Q: The target is the bacterial DNA-binding protein HU: MRKPELAAAIADRTGLSRDKAGEIITAFTDQILAAAARGEDVTLLGFGSFCVRQRAARNGRNPKTGEALQVPEGRTVAFRAGKGLKAALR

The starting binder is a 90-residue minibinder: SKEYRKVVKQAQNAAVQSLDVVFAYFKGEAPDEEMIRKIEKQIANLKKTLKKLKDYLKKNGKSERVSALIQLIKNFIMMLKEIKRELENQ

Co-folded model of the target and the binder:
């Protein structure tokens, strides 16, 4: 499902305009990105949490050339489903 | 019904007002104390709105739109609390 389709679904369910539904999606994703940049988790009630995890720098190899390279330190985001979402998946 | 339309409109308006507060935070144009006051006022408005939505369901039974608005309002409360916490911890 792409953003315009998600905005339409939110608009249909809430009675908000598609423009406002799109802005809500943007606000939520901007907040998740901002929290991730600070290294903080974001919890959405009834859904789950987005967790920031650090990755240490490590040595690796270029898969095309086989040359040694350093993979720099970085961040990744993991999602952890909450009880409500796990119940809905059953 | 008149009660249904009133509570739905109140929730839609509260969601739009929350959107405005979140975007004002990301623009960073207001002092932190002013933002905290706006957020506290909006959280209070959202909590009052949430109670009205829940009371509506208890009195009148299921509504997919009211349930969707409850979930949206809950998520805005959590988002605004996160922003407030961040501003207070700087």
């Amino acid at each position: 499902m792409r953003k315009p389709e998600l905005a339409a679904a939110i608009a249909d369910r809430t009675g908000l305009s598609r423009d406002k539904a799109g802005e809500i999606i943007t606000a939520f994703t901007d907040q998740i990105l901002a929290a991730a940049a600070r290294g903080e988790d974001v919890t959405l009630l009834g859904f789950g949490s987005f967790c920031v995890r650090q990755r240490a720098a490590r040595n690796g190899r270029n898969p095309k050339t086989g040359e040694a390279l350093q993979v720099p330190e970085g961040r990744t985001v993991a999602f952890r489903a909450g009880k409500g979402l796990k119940a809905a998946l059953r | 019904s008149k009660e249904y339309r009133k509570v739905v409109k109140q929730a839609q308006n509260a969601a739009v007002q929350s959107l405005d507060v979140v975007f004002a935070y990301f623009k960073g144009e207001a002092p932190d104390e002013e933002m905290i006051r706006k957020i506290e006022k909006q959280i209070a408005n959202l909590k009052k709105t949430l109670k009205k939505l829940k009371d509506y369901l208890k009195k009148n039974g299921k509504s997919e739109r009211v349930s969707a608005l409850i979930q949206l309002i809950k998520n805005f409360i959590m988002m605004l609390k996160e922003i407030k916490r961040e501003l207070e911890n700087q």

A: All structures and outcomes here are computed predictions, unchecked by experiment.

Q: Is the binder with E82->D and E86->D a weaker or stronger partner for the target?

A: Weaker, the prediction suggests, so the start remains the running best. Binder E86 forms a salt bridge with target R38, and both glutamates lie near the target's acidic E40. Aspartate keeps that charge and may be too short for the bridge, but the variant has no reliable pose to confirm this.

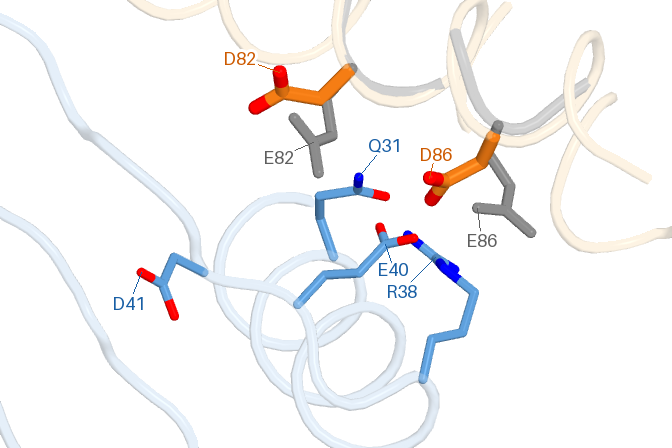
E82->D and E86->D overlaid on the earlier pose, with old side chains gray, new ones orange, and target Q31, R38, E40 and D41 blue. Here and below, any dashes link polar atoms that lie close in one sampled model; some don't hold up in repeat predictions, and the text doesn't count them.

Q: What would you expect from F23->K?

A: Expect much stronger binding, probably; this becomes the running best. In the binder's first helix, F23 lies against target E23 and A27. Lysine gives up A27 but still touches E23 and adds a salt bridge to it. Pairing that acid with a positive charge seems to outweigh any repulsion from nearby target K20.

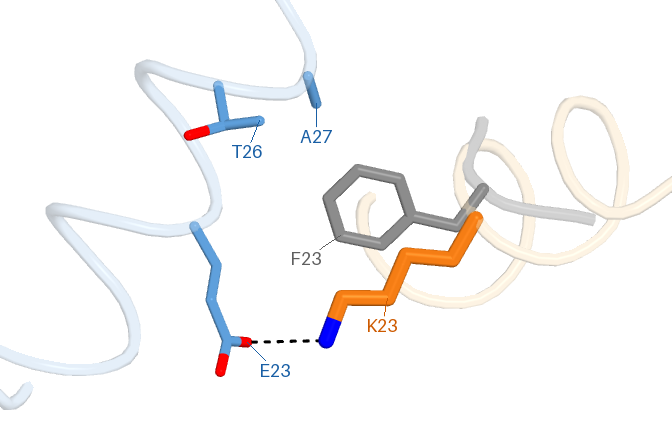
F23->K with target E23, T26 and A27.

Q: Can M78->Y out-bind the running best?

A: No, it ties in the prediction and is not kept. Binder M78, in the third helix, rests on target L45. Tyrosine also reaches target T43, and binder N75 gains packing against L45, but the extra contact brings no evident benefit.

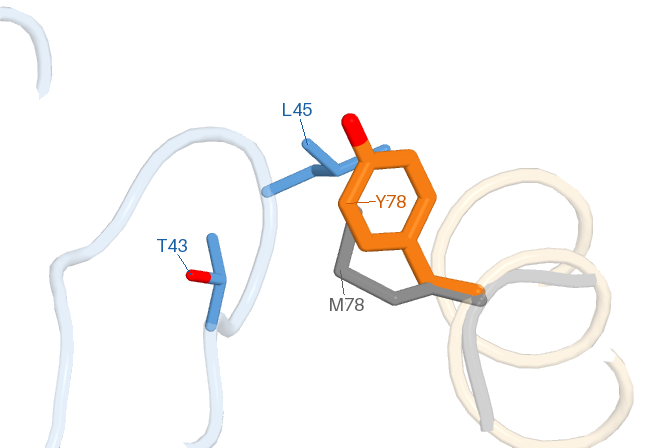
M78->Y with target T43 and L45.

Q: Do V16->D and L19->I make a weaker or stronger partner?

A: Weaker, as modelled, so both are dropped. In the first helix, aspartate adds a salt bridge to target K20, which valine only touches, but it also sits near the target's negative E23. Isoleucine keeps leucine's contacts with target E23 and I24. Either charge repulsion or the changed branching could be the cost.

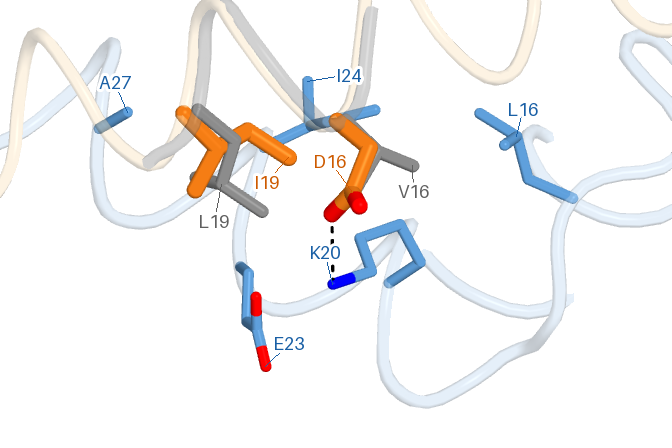
V16->D and L19->I with target K20, E23 and I24.

Q: What should I expect from Q12->T with L72->Y?

A: Expect much weaker binding, likely; neither is kept. Binder Q12 hydrogen-bonds to the backbone of target T14 and touches L16, while binder L72 meets target I24. The variant cannot be placed with confidence. Threonine may be too short for that bond, or tyrosine too large for leucine's space.

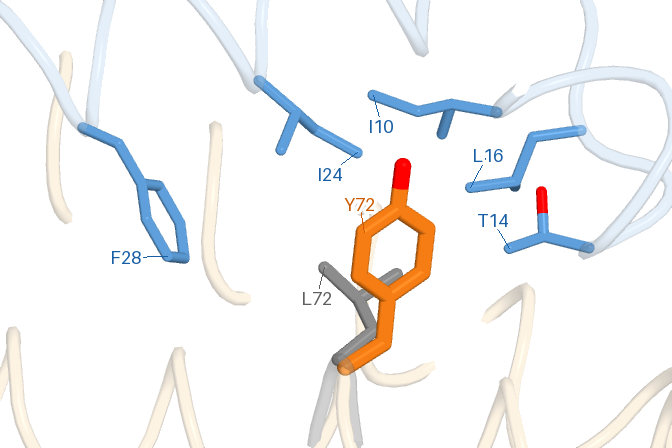
L72->Y overlaid on the earlier pose, with target I10, I24 and F28.

Q: Can E82->Q with E86->H out-bind the running best?

A: Yes, it is predicted to, and both edits carry forward. Near the end of the binder's third helix, E82 only grazes target Q31 and D41, whereas glutamine hydrogen-bonds to the D41 backbone. Binder H86 trades a salt bridge with target R38 for a hydrogen bond and loses a bond to Q31, but no longer puts negative charge beside target E40. Neutral polar groups seem to suit this acidic loop, though neither edit is tested alone.

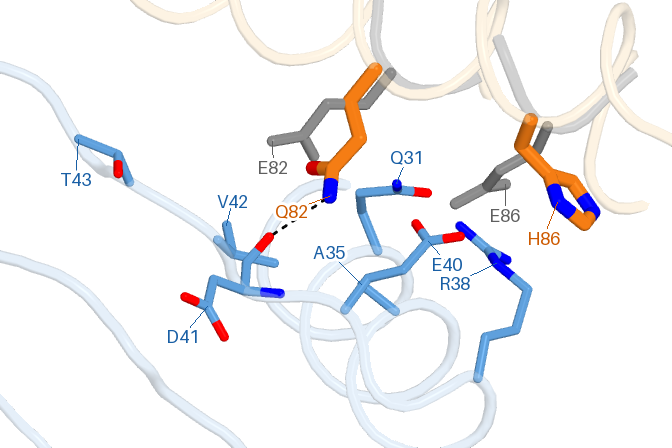
E82->Q and E86->H with target Q31, R38, E40 and D41.

Q: Is the variant with R65->Q and N75->W weaker or stronger?

A: Apparently neither, by prediction, so the running best stands. Binder R65 hydrogen-bonds to the backbone of target D12 and R13; glutamine bonds to that of T14 instead. Tryptophan retains asparagine's bond to the target L45 backbone and lies against F28, L44 and F47. Both third-helix edits may be harmless, or their effects may cancel.

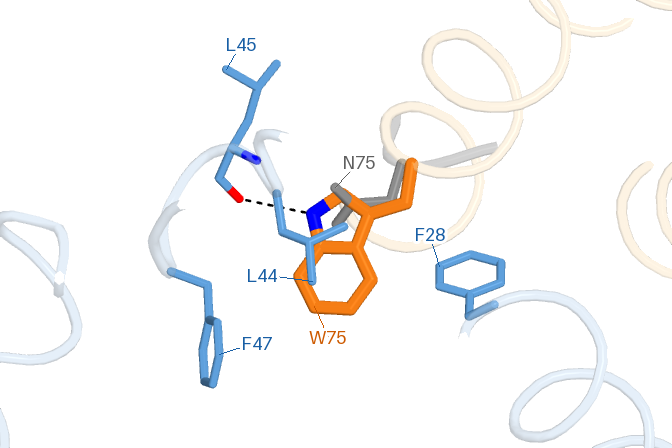
N75->W with target F28, L44, L45 and F47.

Q: What would L19->W with Q82->H do?

A: Expect far weaker binding, likely, and neither stays. Binder L19 fits against target E23 and I24, and binder Q82 bonds to the target D41 backbone. No trustworthy pose emerges for the variant, so crowding by tryptophan and loss of that bond are only guesses.

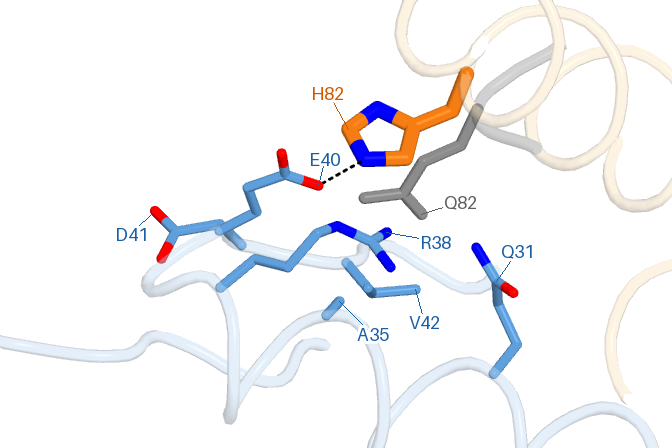
Q82->H with target Q31, E40 and D41.

Q: Can L19->F with R65->E out-bind the running best?

A: No, it falls far short in the prediction and is discarded. Its placement is too uncertain to read contacts from. A ring may fit poorly by target I24, and glutamate cannot donate the hydrogen bonds that arginine gives the target backbone at D12 and R13.

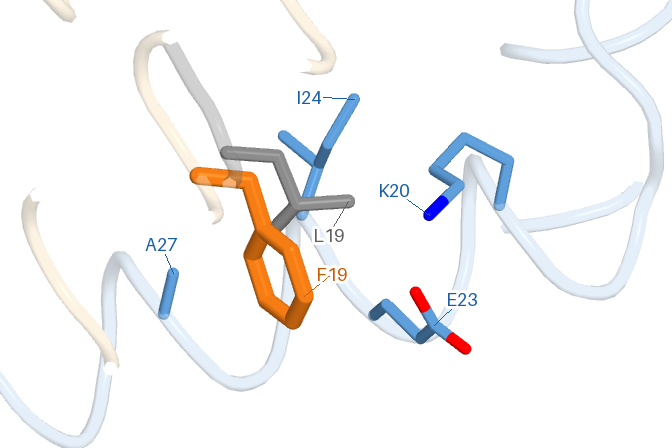
L19->F with target K20, E23, I24 and A27.

Q: Does F26->K make a weaker or stronger partner?

A: Neither, as computed, so binder F26 stays. From the first helix, its ring covers target D30, Q31 and A34. Lysine touches only D30, forming a salt bridge, and binder K23 loses its packing against target E23. The new charge pair plausibly just offsets the lost surface.

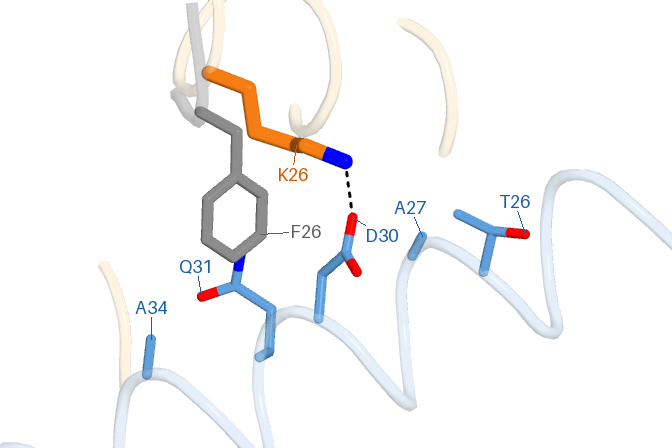
F26->K with target D30, Q31 and A34.

Q: What would you expect from Q12->R with K74->R?

A: Expect roughly unchanged binding; neither is adopted. Binder R12 touches target G15 and L16 but lacks glutamine's backbone bonds to T14 and G15, suggesting those bonds are replaceable. At binder position 74, either long basic side chain lies against target L45.

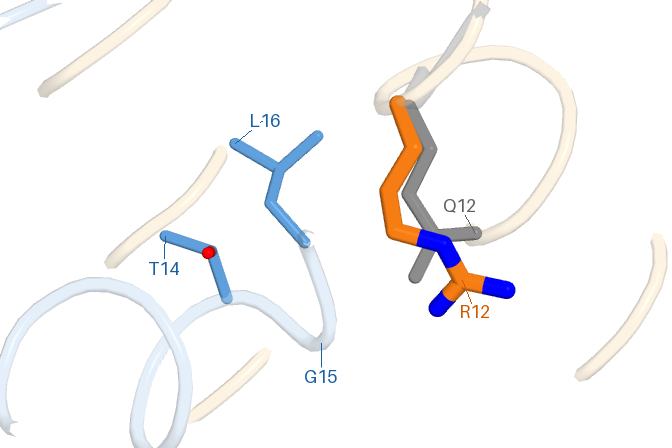
Q12->R with target T14, G15 and L16.

Q: Can R65->F with A68->M beat the running best?

A: No, predicted binding falls far short, and both are dropped. Phenylalanine touches target R13 and T14 but cannot make arginine's backbone hydrogen bonds. Methionine, like alanine, meets only target R13, and binder L72 loses contact with target I24. The missing bonds are a plausible cause, though the pair leaves that open.

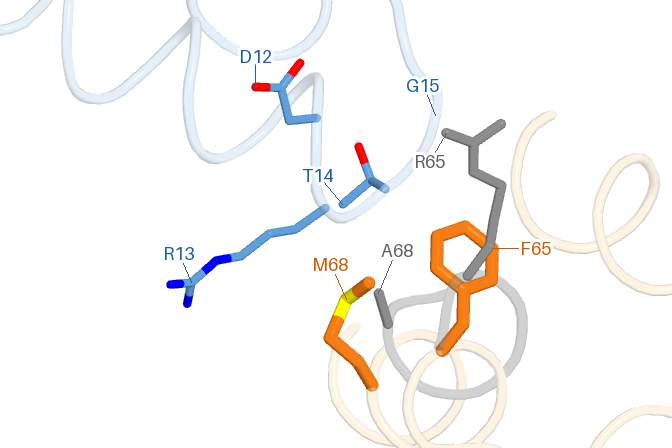
R65->F and A68->M with target D12, R13, T14 and G15.

Q: Is the variant with A68->F and I83->Q a weaker or stronger partner?

A: Stronger, the prediction indicates, and it becomes the running best. Binder A68 touches only target R13, while phenylalanine spans I10, R13 and T14, perhaps filling unused space. Further along the third helix, glutamine keeps isoleucine's contact with target Q31 and adds a hydrogen bond, matching amide with amide. Either edit or both could be responsible.

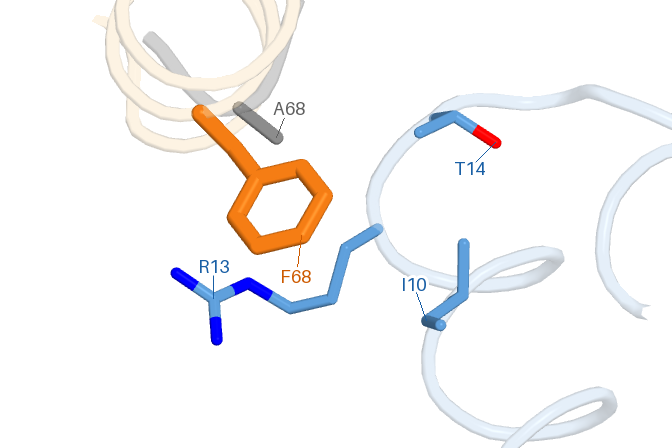
A68->F with target I10, R13 and T14.

Q: What should M78->I do?

A: Expect about the same binding, so methionine stays. Both side chains rest on target L45. With the tyrosine tie, this suggests that L45 accepts hydrophobic partners of several shapes.

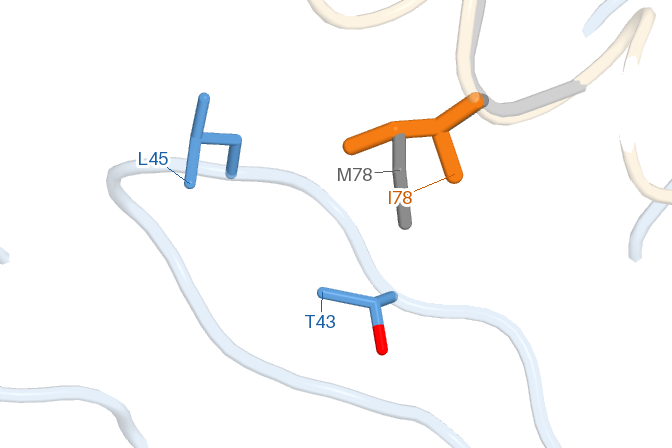
M78->I with target T43 and L45.

Q: Can V16->E out-bind the running best?

A: No, it is a predicted tie and is not kept. Glutamate preserves valine's contact with target K20 and also reaches L16. No salt bridge appears, so an opposite charge nearby does not guarantee one.

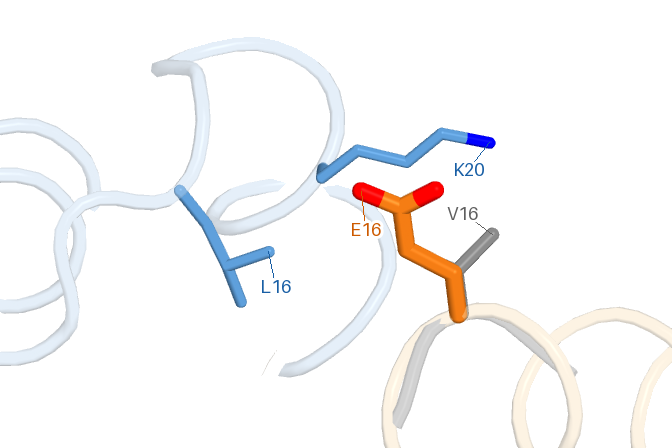
V16->E with target L16 and K20.

Q: Do R65->W and H86->Y make a weaker or stronger partner?

A: Much weaker, as modelled, so neither carries forward. Binder R65 bonds to the target backbone at D12 and R13, and binder H86 to target R38. Larger rings might disturb both ends of the third helix, but there is no dependable pose to show it.

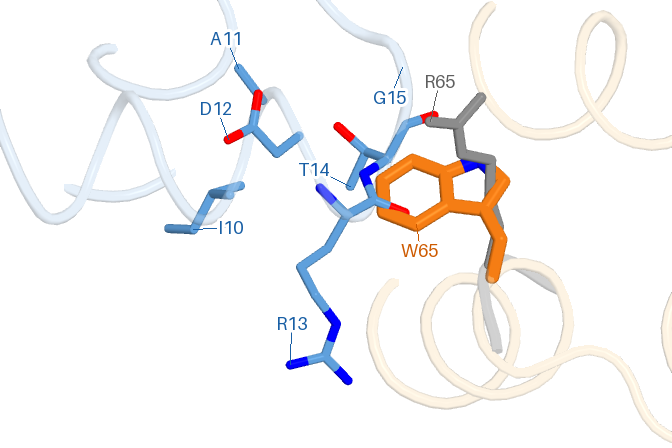
R65->W overlaid on the earlier pose, with target D12, R13 and T14.

Q: What would you expect from L19->F alone?

A: Expect weaker binding, likely, so leucine stays. Leucine touches target E23 and I24, whereas the ring touches E23 and A27, and binder K23 loses its salt bridge to E23. Bulk here seems to disturb the charge pair one helical turn away.

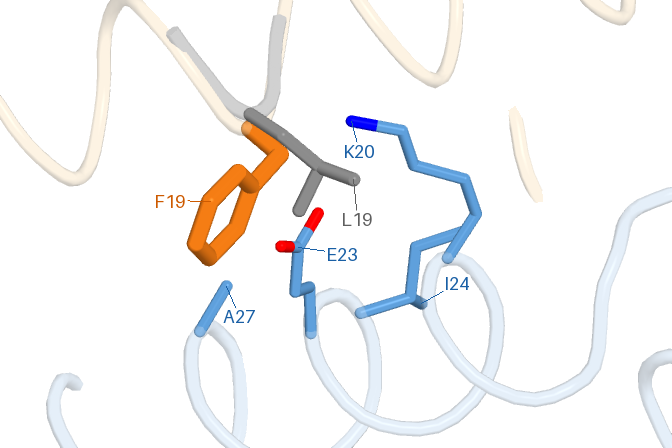
L19->F with target K20, E23, I24 and A27.

Q: Can L19->V out-bind the running best?

A: No, the prediction is a tie, and the running best stands. Valine retains the contacts with target E23 and I24, and binder K23 keeps its salt bridge. This site appears to tolerate a smaller aliphatic side chain better than a ring.

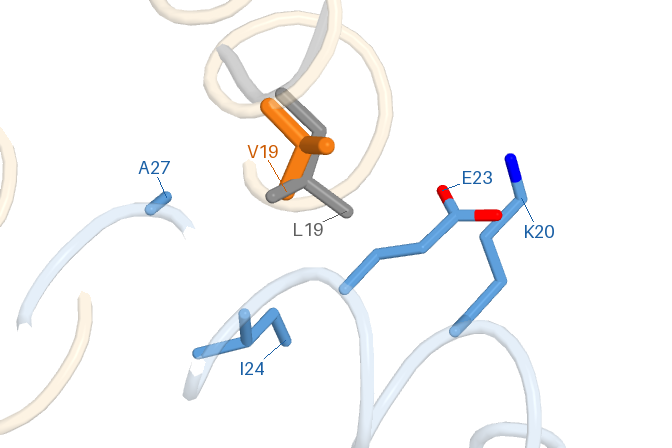
L19->V with target K20, E23, I24 and A27.

Q: Which design is best overall?

A: The one carrying F23->K, A68->F, E82->Q, I83->Q and E86->H, with a confidently modelled interface and far stronger predicted binding than the start: SKEYRKVVKQAQNAAVQSLDVVKAYFKGEAPDEEMIRKIEKQIANLKKTLKKLKDYLKKNGKSERVSFLIQLIKNFIMMLKQQKRHLENQ

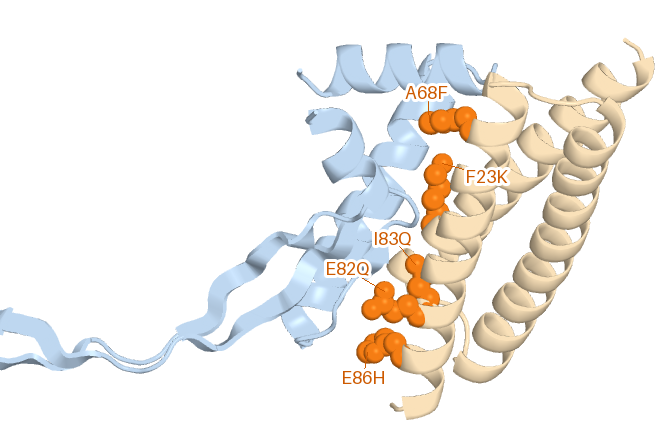
The final complex, with the target pale blue, the binder pale orange and side chains that differ from the start as orange spheres.

Q: What does this target want from a binder?

A: On the binder's first helix, the predictions favor lysine at 23 to pair with target E23, the one gain traced to a single edit. Beside it, they favor leucine or valine at 19, against target I24.

On the third helix, they favor a hydrogen-bond donor at 65 for the target backbone around D12 to T14. Phenylalanine at 68 with glutamine at 83 helps as a pair, as does replacing the acids near target E40 with glutamine at 82 and histidine at 86. Binder L72, F76 and M79 cover the target's hydrophobic I24, A27 and F28, though none is varied alone. Binder positions 16, 26 and 78 tolerate the single edits tried.

The predictions argue against a ring at binder position 19. Less certainly, since the evidence comes from paired edits, they disfavor aromatic or acidic side chains at 65 and acids at 82 and 86.